# Side-chain swaps in a minibinder against PleD

The target was the response regulator PleD, or possibly a single domain of it.

Target sequence: MTTKRILIIDDDDGVRDIIQISLEVAAGWEVITACCGTEGLQLAQSEQPDAILLDVMMPDMDGATTFKRLQANPATQQIPTILLTAKAKMSEKQQFIALGVTGVITKPFEAMDLVDQIRTLLRWTN

Starting binder sequence: MKRSSSYRYEYNKRLLWELIDLLEFFQKYWRKGRKSKKLYKKLVELIEKFIKKLEELEEEEKQ

In silico complex, binder last:
């Protein structure tokens, strides 16, 4: 069984804590957290996670801008990124996919289902 | 845009329910060890944090 390392970029302390504990409990994954886009960019490069969960709506640097900077940096452009959004419309999801993100997970989500959604989007086993 | 105290109460109450479900999963599937002790403590601390948050929101509603 291969342990995964996930970077979570989300400014909401409560949501970030729930995502972290959900992945740790349900999958045994290692979790790295960032409270803003700027910190997320730094940690993506230094920690080289297996995947990034990136909140769309953040103050200062939103998720779309953060993702574009991840893609512009050769050191992080290969890391698959899943967006977390409250926007569930098909047109909005298609717009995010057109940016090149690996997938989109809508909020709210159930803690126990989150791991399965991530595995599905990233085509991970186990 | 700020959310009402009632909305924030229900939002945090939902998060607490998710943590309780995780605790049940943890107790059923995780074996004793150093990693599980650390994770158990983290989970209990989060549950306590959210209980305290709900108490604070109830006090705000009374004002």
């Amino acid at each position: 069984m291969t342990t995964k390392r996930i970077l979570i970029i989300d400014d909401d302390d409560g949501v970030r804590d729930i995502i972290q504990i959900s992945l740790e409990v349900a999958a045994g994954w290692e979790v790295i957290t960032a409270c803003c886009g700027t910190e997320g960019l730094q940690l993506a490069q230094s920690e080289q996670p297996d995947a990034i969960l990136l909140d769309v709506m953040m103050p200062d640097m939103d998720g779309a801008t953060t993702f574009k900077r991840l893609q512009a940096n050769p050191a992080t452009q290969q890391i698959p990124t899943i967006l977390l959004t409250a926007k569930a419309k098909m047109s909005e999801k298609q717009q995010f996919i057109a940016l090149g993100v690996t997938g989109v997970i809508t909020k709210p989500f159930e803690a126990m289902d989150l791991v399965d959604q991530i595995r599905t989007l990233l085509r991970w086993t186990n | 845009m700020k959310r009402s105290s009632s909305y924030r109460y229900e939002y945090n109450k939902r998060l607490l329910w998710e943590l309780i479900d995780l605790l049940e999963f943890f107790q059923k599937y995780w074996r004793k060890g150093r990693k599980s002790k650390k994770l158990y403590k983290k989970l209990v601390e989060l549950i306590e944090k959210f209980i305290k948050k709900l108490e604070e929101l109830e006090e705000e509603e009374k004002q």

Nothing was tested at the bench: all structures and effects on binding are a model's predictions.

## Leucine 46 to phenylalanine, lysine 49 to isoleucine

In the binder's second helix, Leu46 lay against target Asp17 and Ile21, while Lys49 formed a salt bridge with that aspartate. Replacing both was predicted to be strongly deleterious, leaving no reliable binding pose. Crowding by the ring, loss of the charge pair, or both may have been responsible.

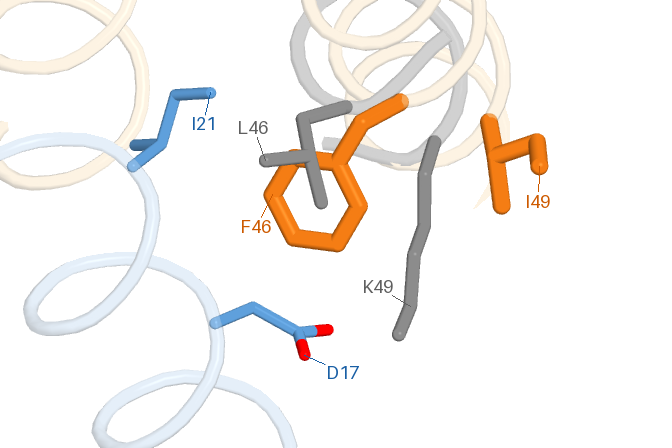
Leucine 46 to phenylalanine and lysine 49 to isoleucine, overlaid on the earlier pose by target Asp17 and Ile21, with old side chains gray, new ones orange and target residues blue. In every panel, a dashed line is a polar contact in that particular model; the text follows the consensus of the predictions, so the two can differ.

## Serine 6 to arginine, glutamine 27 to leucine, glycine 33 to serine

Binder Ser6 and Gln27, in the first helix, and Gly33, in the loop, made no lasting contact with the target. Together the swaps were predicted to be neutral. Their replacements also stayed clear of the target, and the starting design remained the incumbent.

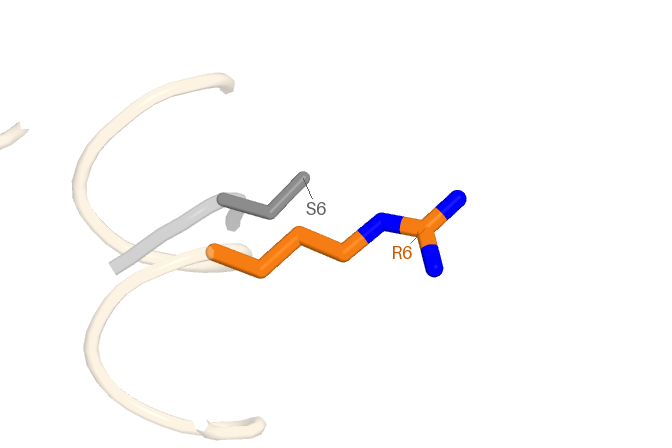
Serine 6 to arginine, with no target residue near enough to draw.

## Phenylalanine 25 to leucine, leucine 39 to alanine, lysine 49 to glutamate

The binder's first-helix Phe25 covered target Val25, Ala26 and Met112. Its second helix placed Leu39 on target Ile21, Glu24 and Val25, and Lys49 by Asp17. The prediction for this variant was severely deleterious, with no dependable pose. Smaller side chains probably weakened the hydrophobic packing, and glutamate may have repelled the aspartate.

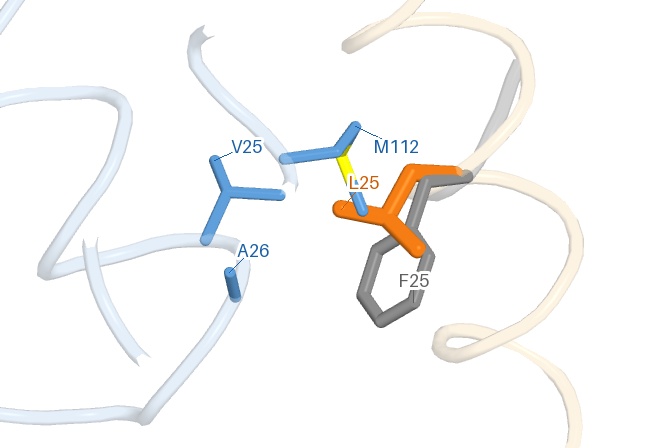
Phenylalanine 25 to leucine, overlaid on the earlier pose by target Val25, Ala26 and Met112.

## Leucine 22 to alanine, tryptophan 30 to valine, leucine 39 to valine

Binder Leu22 sat mid-interface, among target Ile21, Ser22, Val25, Ala111 and Met112. Trp30, in the binder's loop, leaned on target Val25 and hydrogen-bonded to its backbone, with Leu39 touching the same valine. Shrinking all three was predicted to be highly deleterious. The binder could not be placed with confidence, plausibly because too little nonpolar surface remained around that valine.

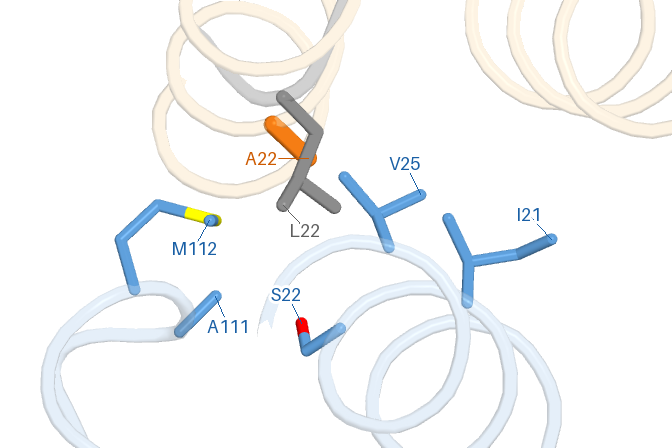
Leucine 22 to alanine, with target Ile21, Ser22, Val25, Ala111 and Met112.

## Phenylalanine 25 to valine, lysine 35 to leucine

Binder Phe25 rested on target Val25, Ala26 and Met112, whereas Lys35, in the second helix, only grazed target Gly28. A large deleterious effect was predicted, and no trustworthy pose emerged. The short, branched valine was the likelier cause, although it was not tested alone.

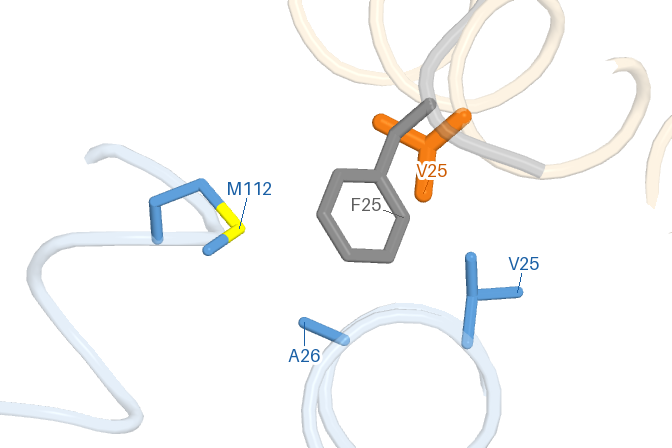
Phenylalanine 25 to valine, with target Val25, Ala26 and Met112.

## Glutamate 18 to proline, tryptophan 30 to arginine, leucine 46 to methionine

Binder Glu18 touched target Glu110 and hydrogen-bonded to the backbone of Ala111. Binder Trp30 held target Val25, and Leu46 met target Asp17 and Ile21. This combination was predicted to be strongly deleterious and gave no convincing pose. Proline may have distorted the first helix, though the other swaps could also have contributed.

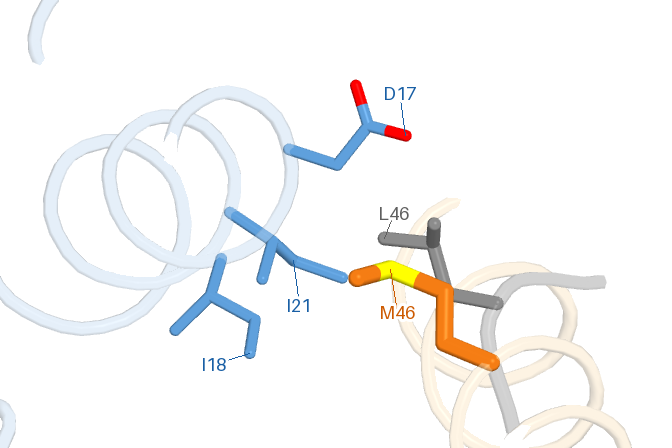
Leucine 46 to methionine, with target Asp17, Ile18 and Ile21.

## Glutamate 18 to valine, phenylalanine 25 to glutamine, lysine 42 to arginine

Here binder Glu18 and Phe25, which flanked target Ala111 and Met112, changed along with Lys42, which lay on target Ile21 and paired with Glu24. The predicted effect was deleterious. Binder Val18 touched target Ile18 but lacked the backbone hydrogen bond, Gln25 kept only target Met112, and Arg42 switched its salt bridge to target Asp17. Binder Phe26 reached target Val25, but Leu22 and Leu39 each lost some packing, suggesting a looser fit overall.

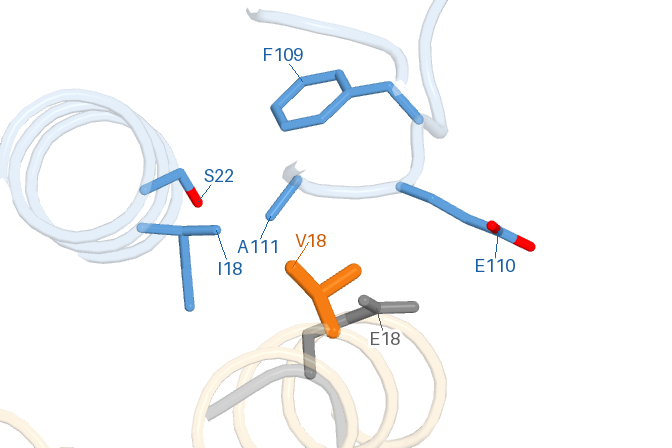
Glutamate 18 to valine, with target Ile18, Ser22, Phe109, Glu110 and Ala111.

## Lysine 2 to serine

Lys2, at the start of the binder's first helix, had no stable target contact. The swap was neutral in the prediction. Serine was equally uninvolved, and the starting design stayed in place.

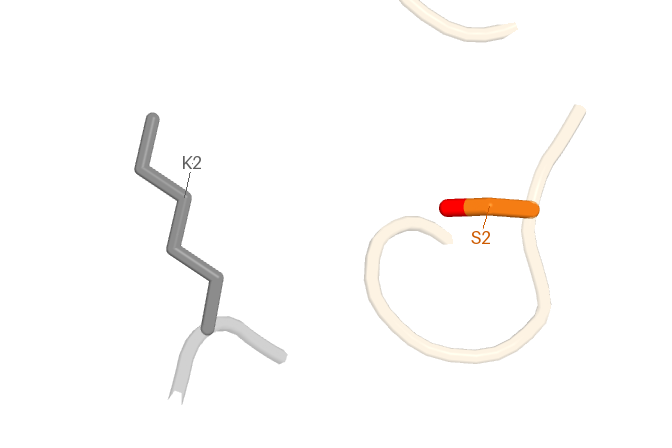
Lysine 2 to serine, with the old binder overlaid on the new pose and no target residue near enough to draw.

## Leucine 15 to isoleucine, tryptophan 30 to phenylalanine, leucine 43 to isoleucine

Binder Leu15, Trp30 and Leu43 contacted target Ile18, Val25 and Ile21, respectively. These chemically conservative swaps were predicted to be severely deleterious, with no credible pose. Isoleucine branches closer to the backbone than leucine, and phenylalanine lacks tryptophan's hydrogen-bond donor, so hydrophobicity alone was apparently insufficient.

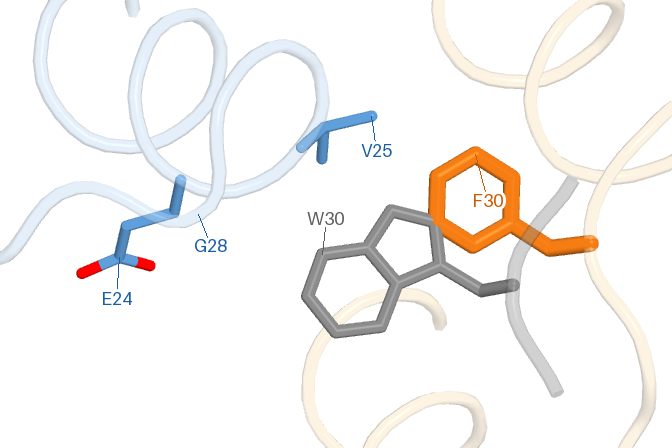
Tryptophan 30 to phenylalanine, with target Glu24, Val25 and Gly28.

## Isoleucine 20 to alanine, phenylalanine 50 to tyrosine

Binder Ile20 made no persistent target contact, while Phe50, in the second helix, sat on target Gly14 and Ile18. The pair was predicted to be beneficial and became the incumbent.

Binder Tyr50 now lay against target Asp17 and hydrogen-bonded to it. In the first helix, Tyr11 gained a hydrogen bond to target Asp12, Leu15 reached target Gly14, and Glu18 reached target Ile18. A hydroxyl plausibly suited this acidic edge, although an indirect contribution from binder Ala20, still out of contact, could not be excluded.

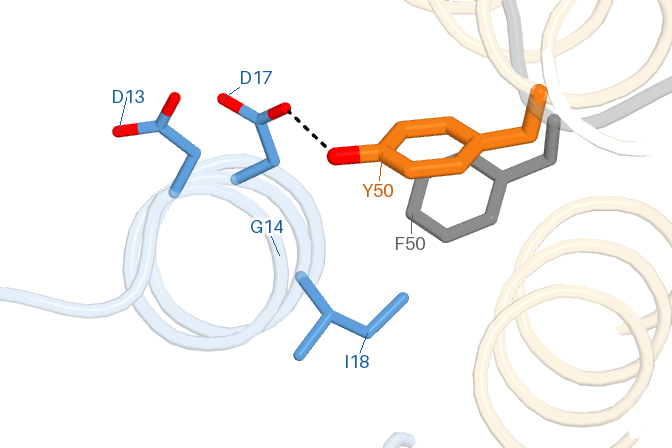
Phenylalanine 50 to tyrosine, with target Asp13, Gly14, Asp17 and Ile18.

## Arginine 14 to tyrosine

From the binder's first helix, Arg14 only brushed the target loop of Pro108, Phe109 and Glu110. Tyrosine was predicted to be beneficial, and this variant took over as incumbent. The new side chain packed against target Pro108 and hydrogen-bonded to the Phe109 backbone. Aromatic rings pack well against proline, and this one probably gripped the loop better than the flexible arginine had.

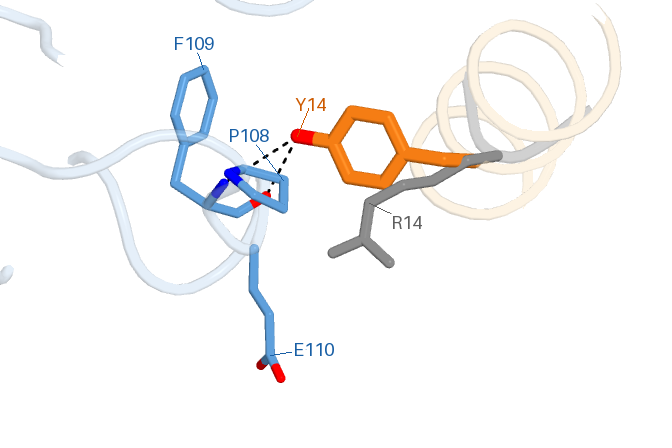
Arginine 14 to tyrosine, with target Pro108, Phe109 and Glu110.

## Leucine 15 to methionine

In the incumbent, binder Leu15 fitted against target Gly14 and Ile18. Methionine was predicted to be deleterious. It kept both partners, but binder Tyr11 stopped packing on target Asp12. The longer, more flexible chain may have unsettled its neighbour, though the contacts explained little.

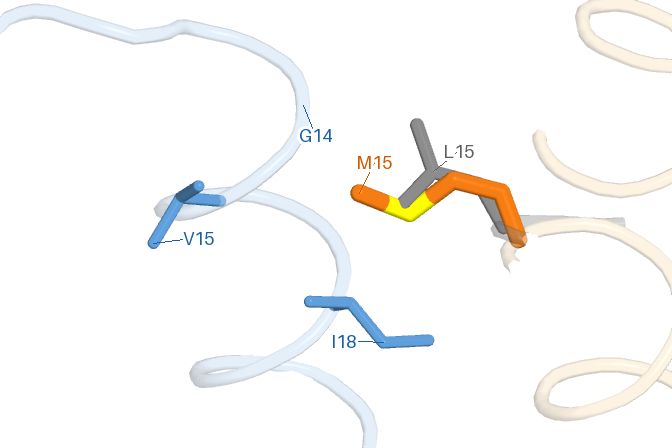
Leucine 15 to methionine, with target Gly14, Val15 and Ile18.

## Leucine 43 to lysine

Binder Leu43, in the second helix, rested on target Ile21. This single swap was predicted to be strongly deleterious, and no reliable pose survived. Lysine probably brought a charge into a hydrophobic contact where it could be neither paired nor well solvated.

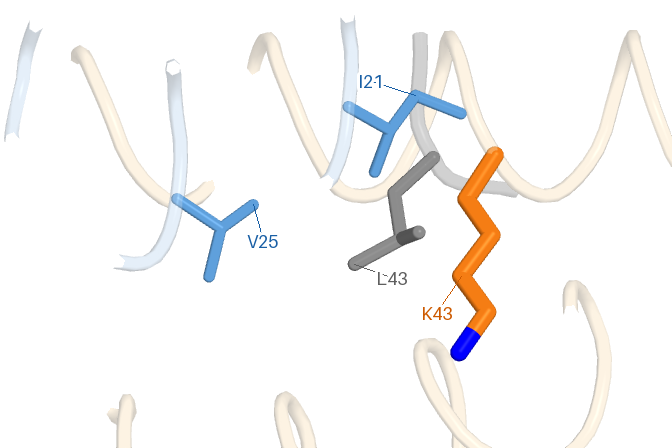
Leucine 43 to lysine, with target Ile21 and Val25.

## Leucine 15 to phenylalanine, leucine 39 to aspartate

Binder Leu15 touched target Gly14 and Ile18, and Leu39 touched target Glu24 and Val25. The predicted outcome was heavily deleterious. Binder Phe15 added target Val15 to its partners and Phe26 reached target Val25, but Asp39 sat close to the like-charged target Glu24. Binder Trp30 lost its hold on target Val25, and Tyr11 its hydrogen bond to the target Val15 backbone. Charge repulsion and crowding by the ring were both plausible causes.

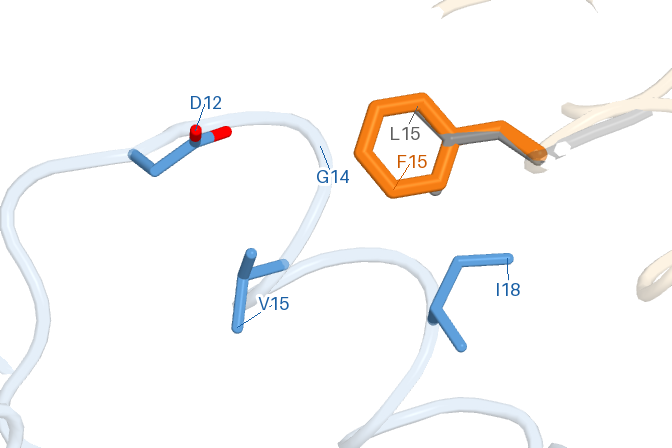
Leucine 15 to phenylalanine, with target Asp12, Gly14, Val15 and Ile18.

## Phenylalanine 25 to leucine, tryptophan 30 to histidine, lysine 42 to phenylalanine

Binder Phe25 and Trp30 converged on target Val25, while Lys42 lay across target Ile21 and paired with Glu24. The variant was predicted to be strongly deleterious. Binder Leu25 and His30 kept their predecessors' contacts, and Phe42 packed on target Gln20 and Ile21 without the salt bridge. Binder Asp21 reached target Met112, while Tyr11 lost its bond to the target Val15 backbone. The missing charge pair and smaller side chains at 25 and 30 may have shared the cost.

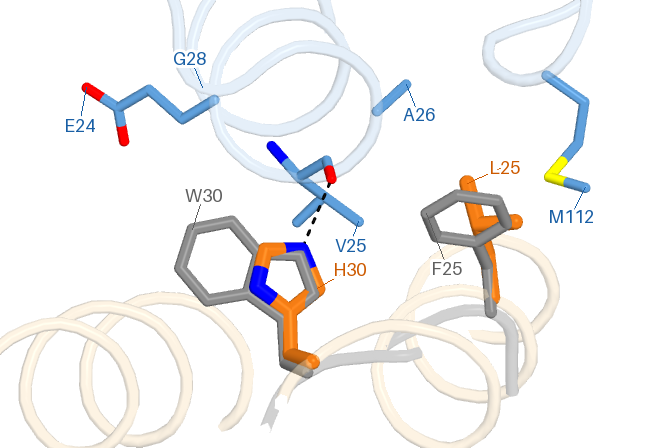
Phenylalanine 25 to leucine and tryptophan 30 to histidine, with target Glu24, Val25, Ala26, Gly28 and Met112.

## Phenylalanine 25 to tyrosine, tyrosine 29 to histidine, lysine 53 to arginine

Binder Phe25 covered target Val25, Ala26 and Met112, whereas Tyr29 in the first helix and Lys53 in the second had no regular target partner. A beneficial effect was predicted, making this variant the incumbent.

Binder Tyr25 preserved the ring's contacts, and His29 stayed off the target. Binder Arg53 and Lys49 both gained salt bridges to target Asp13, and Leu43 extended its packing to target Val25. Better charge pairing was a likely reason, though no swap was isolated.

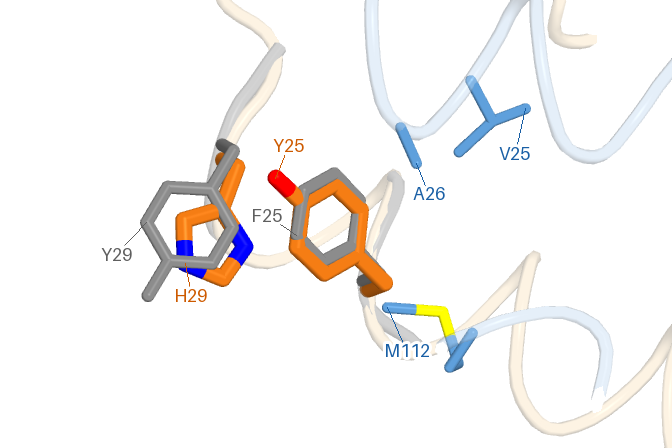
Phenylalanine 25 to tyrosine and tyrosine 29 to histidine, with target Val25, Ala26 and Met112.

## The resulting design

That variant was the best overall, with a confidently modelled interface and predicted binding far better than at the start. It carried arginine 14 to tyrosine, isoleucine 20 to alanine, phenylalanine 25 to tyrosine, tyrosine 29 to histidine, phenylalanine 50 to tyrosine and lysine 53 to arginine.

Final binder sequence: MKRSSSYRYEYNKYLLWELADLLEYFQKHWRKGRKSKKLYKKLVELIEKYIKRLEELEEEEKQ

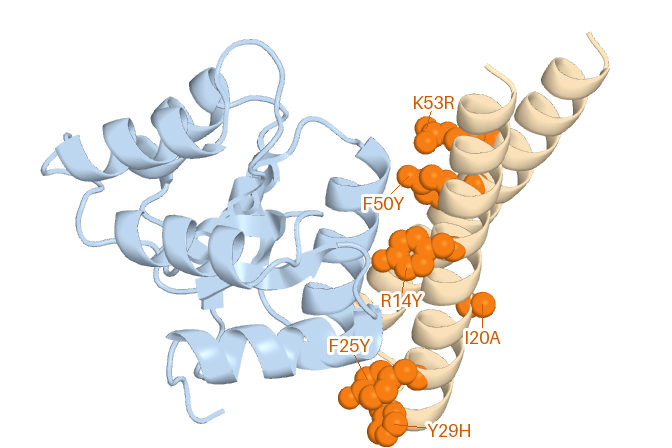
The final complex, with the target pale blue, the binder pale orange and side chains that differ from the start as orange spheres.

## What the predictions favored against PleD

The predictions favored a closely fitted hydrophobic core over target Ile18, Ile21, Val25 and Met112. The binder supplied it with leucines at 15, 19, 22, 39, 43 and 46, an aromatic ring at 25 and tryptophan at 30.

Around that core, they favored polar partners. Binder Lys42, Lys49 and Arg53 matched target Glu24, Asp17 and Asp13, while Tyr11 and Tyr50 hydrogen-bonded to target Asp12 and Asp17. Binder Tyr14, the only benefit traced to a single swap, engaged target Pro108 and Phe109, and Glu18 bonded to the target Ala111 backbone.

Single swaps argued against lysine at binder position 43 and methionine at 15. Combined swaps suggested, less specifically, avoiding smaller or differently branched core residues, proline within a helix, and acidic side chains facing the target's carboxylates.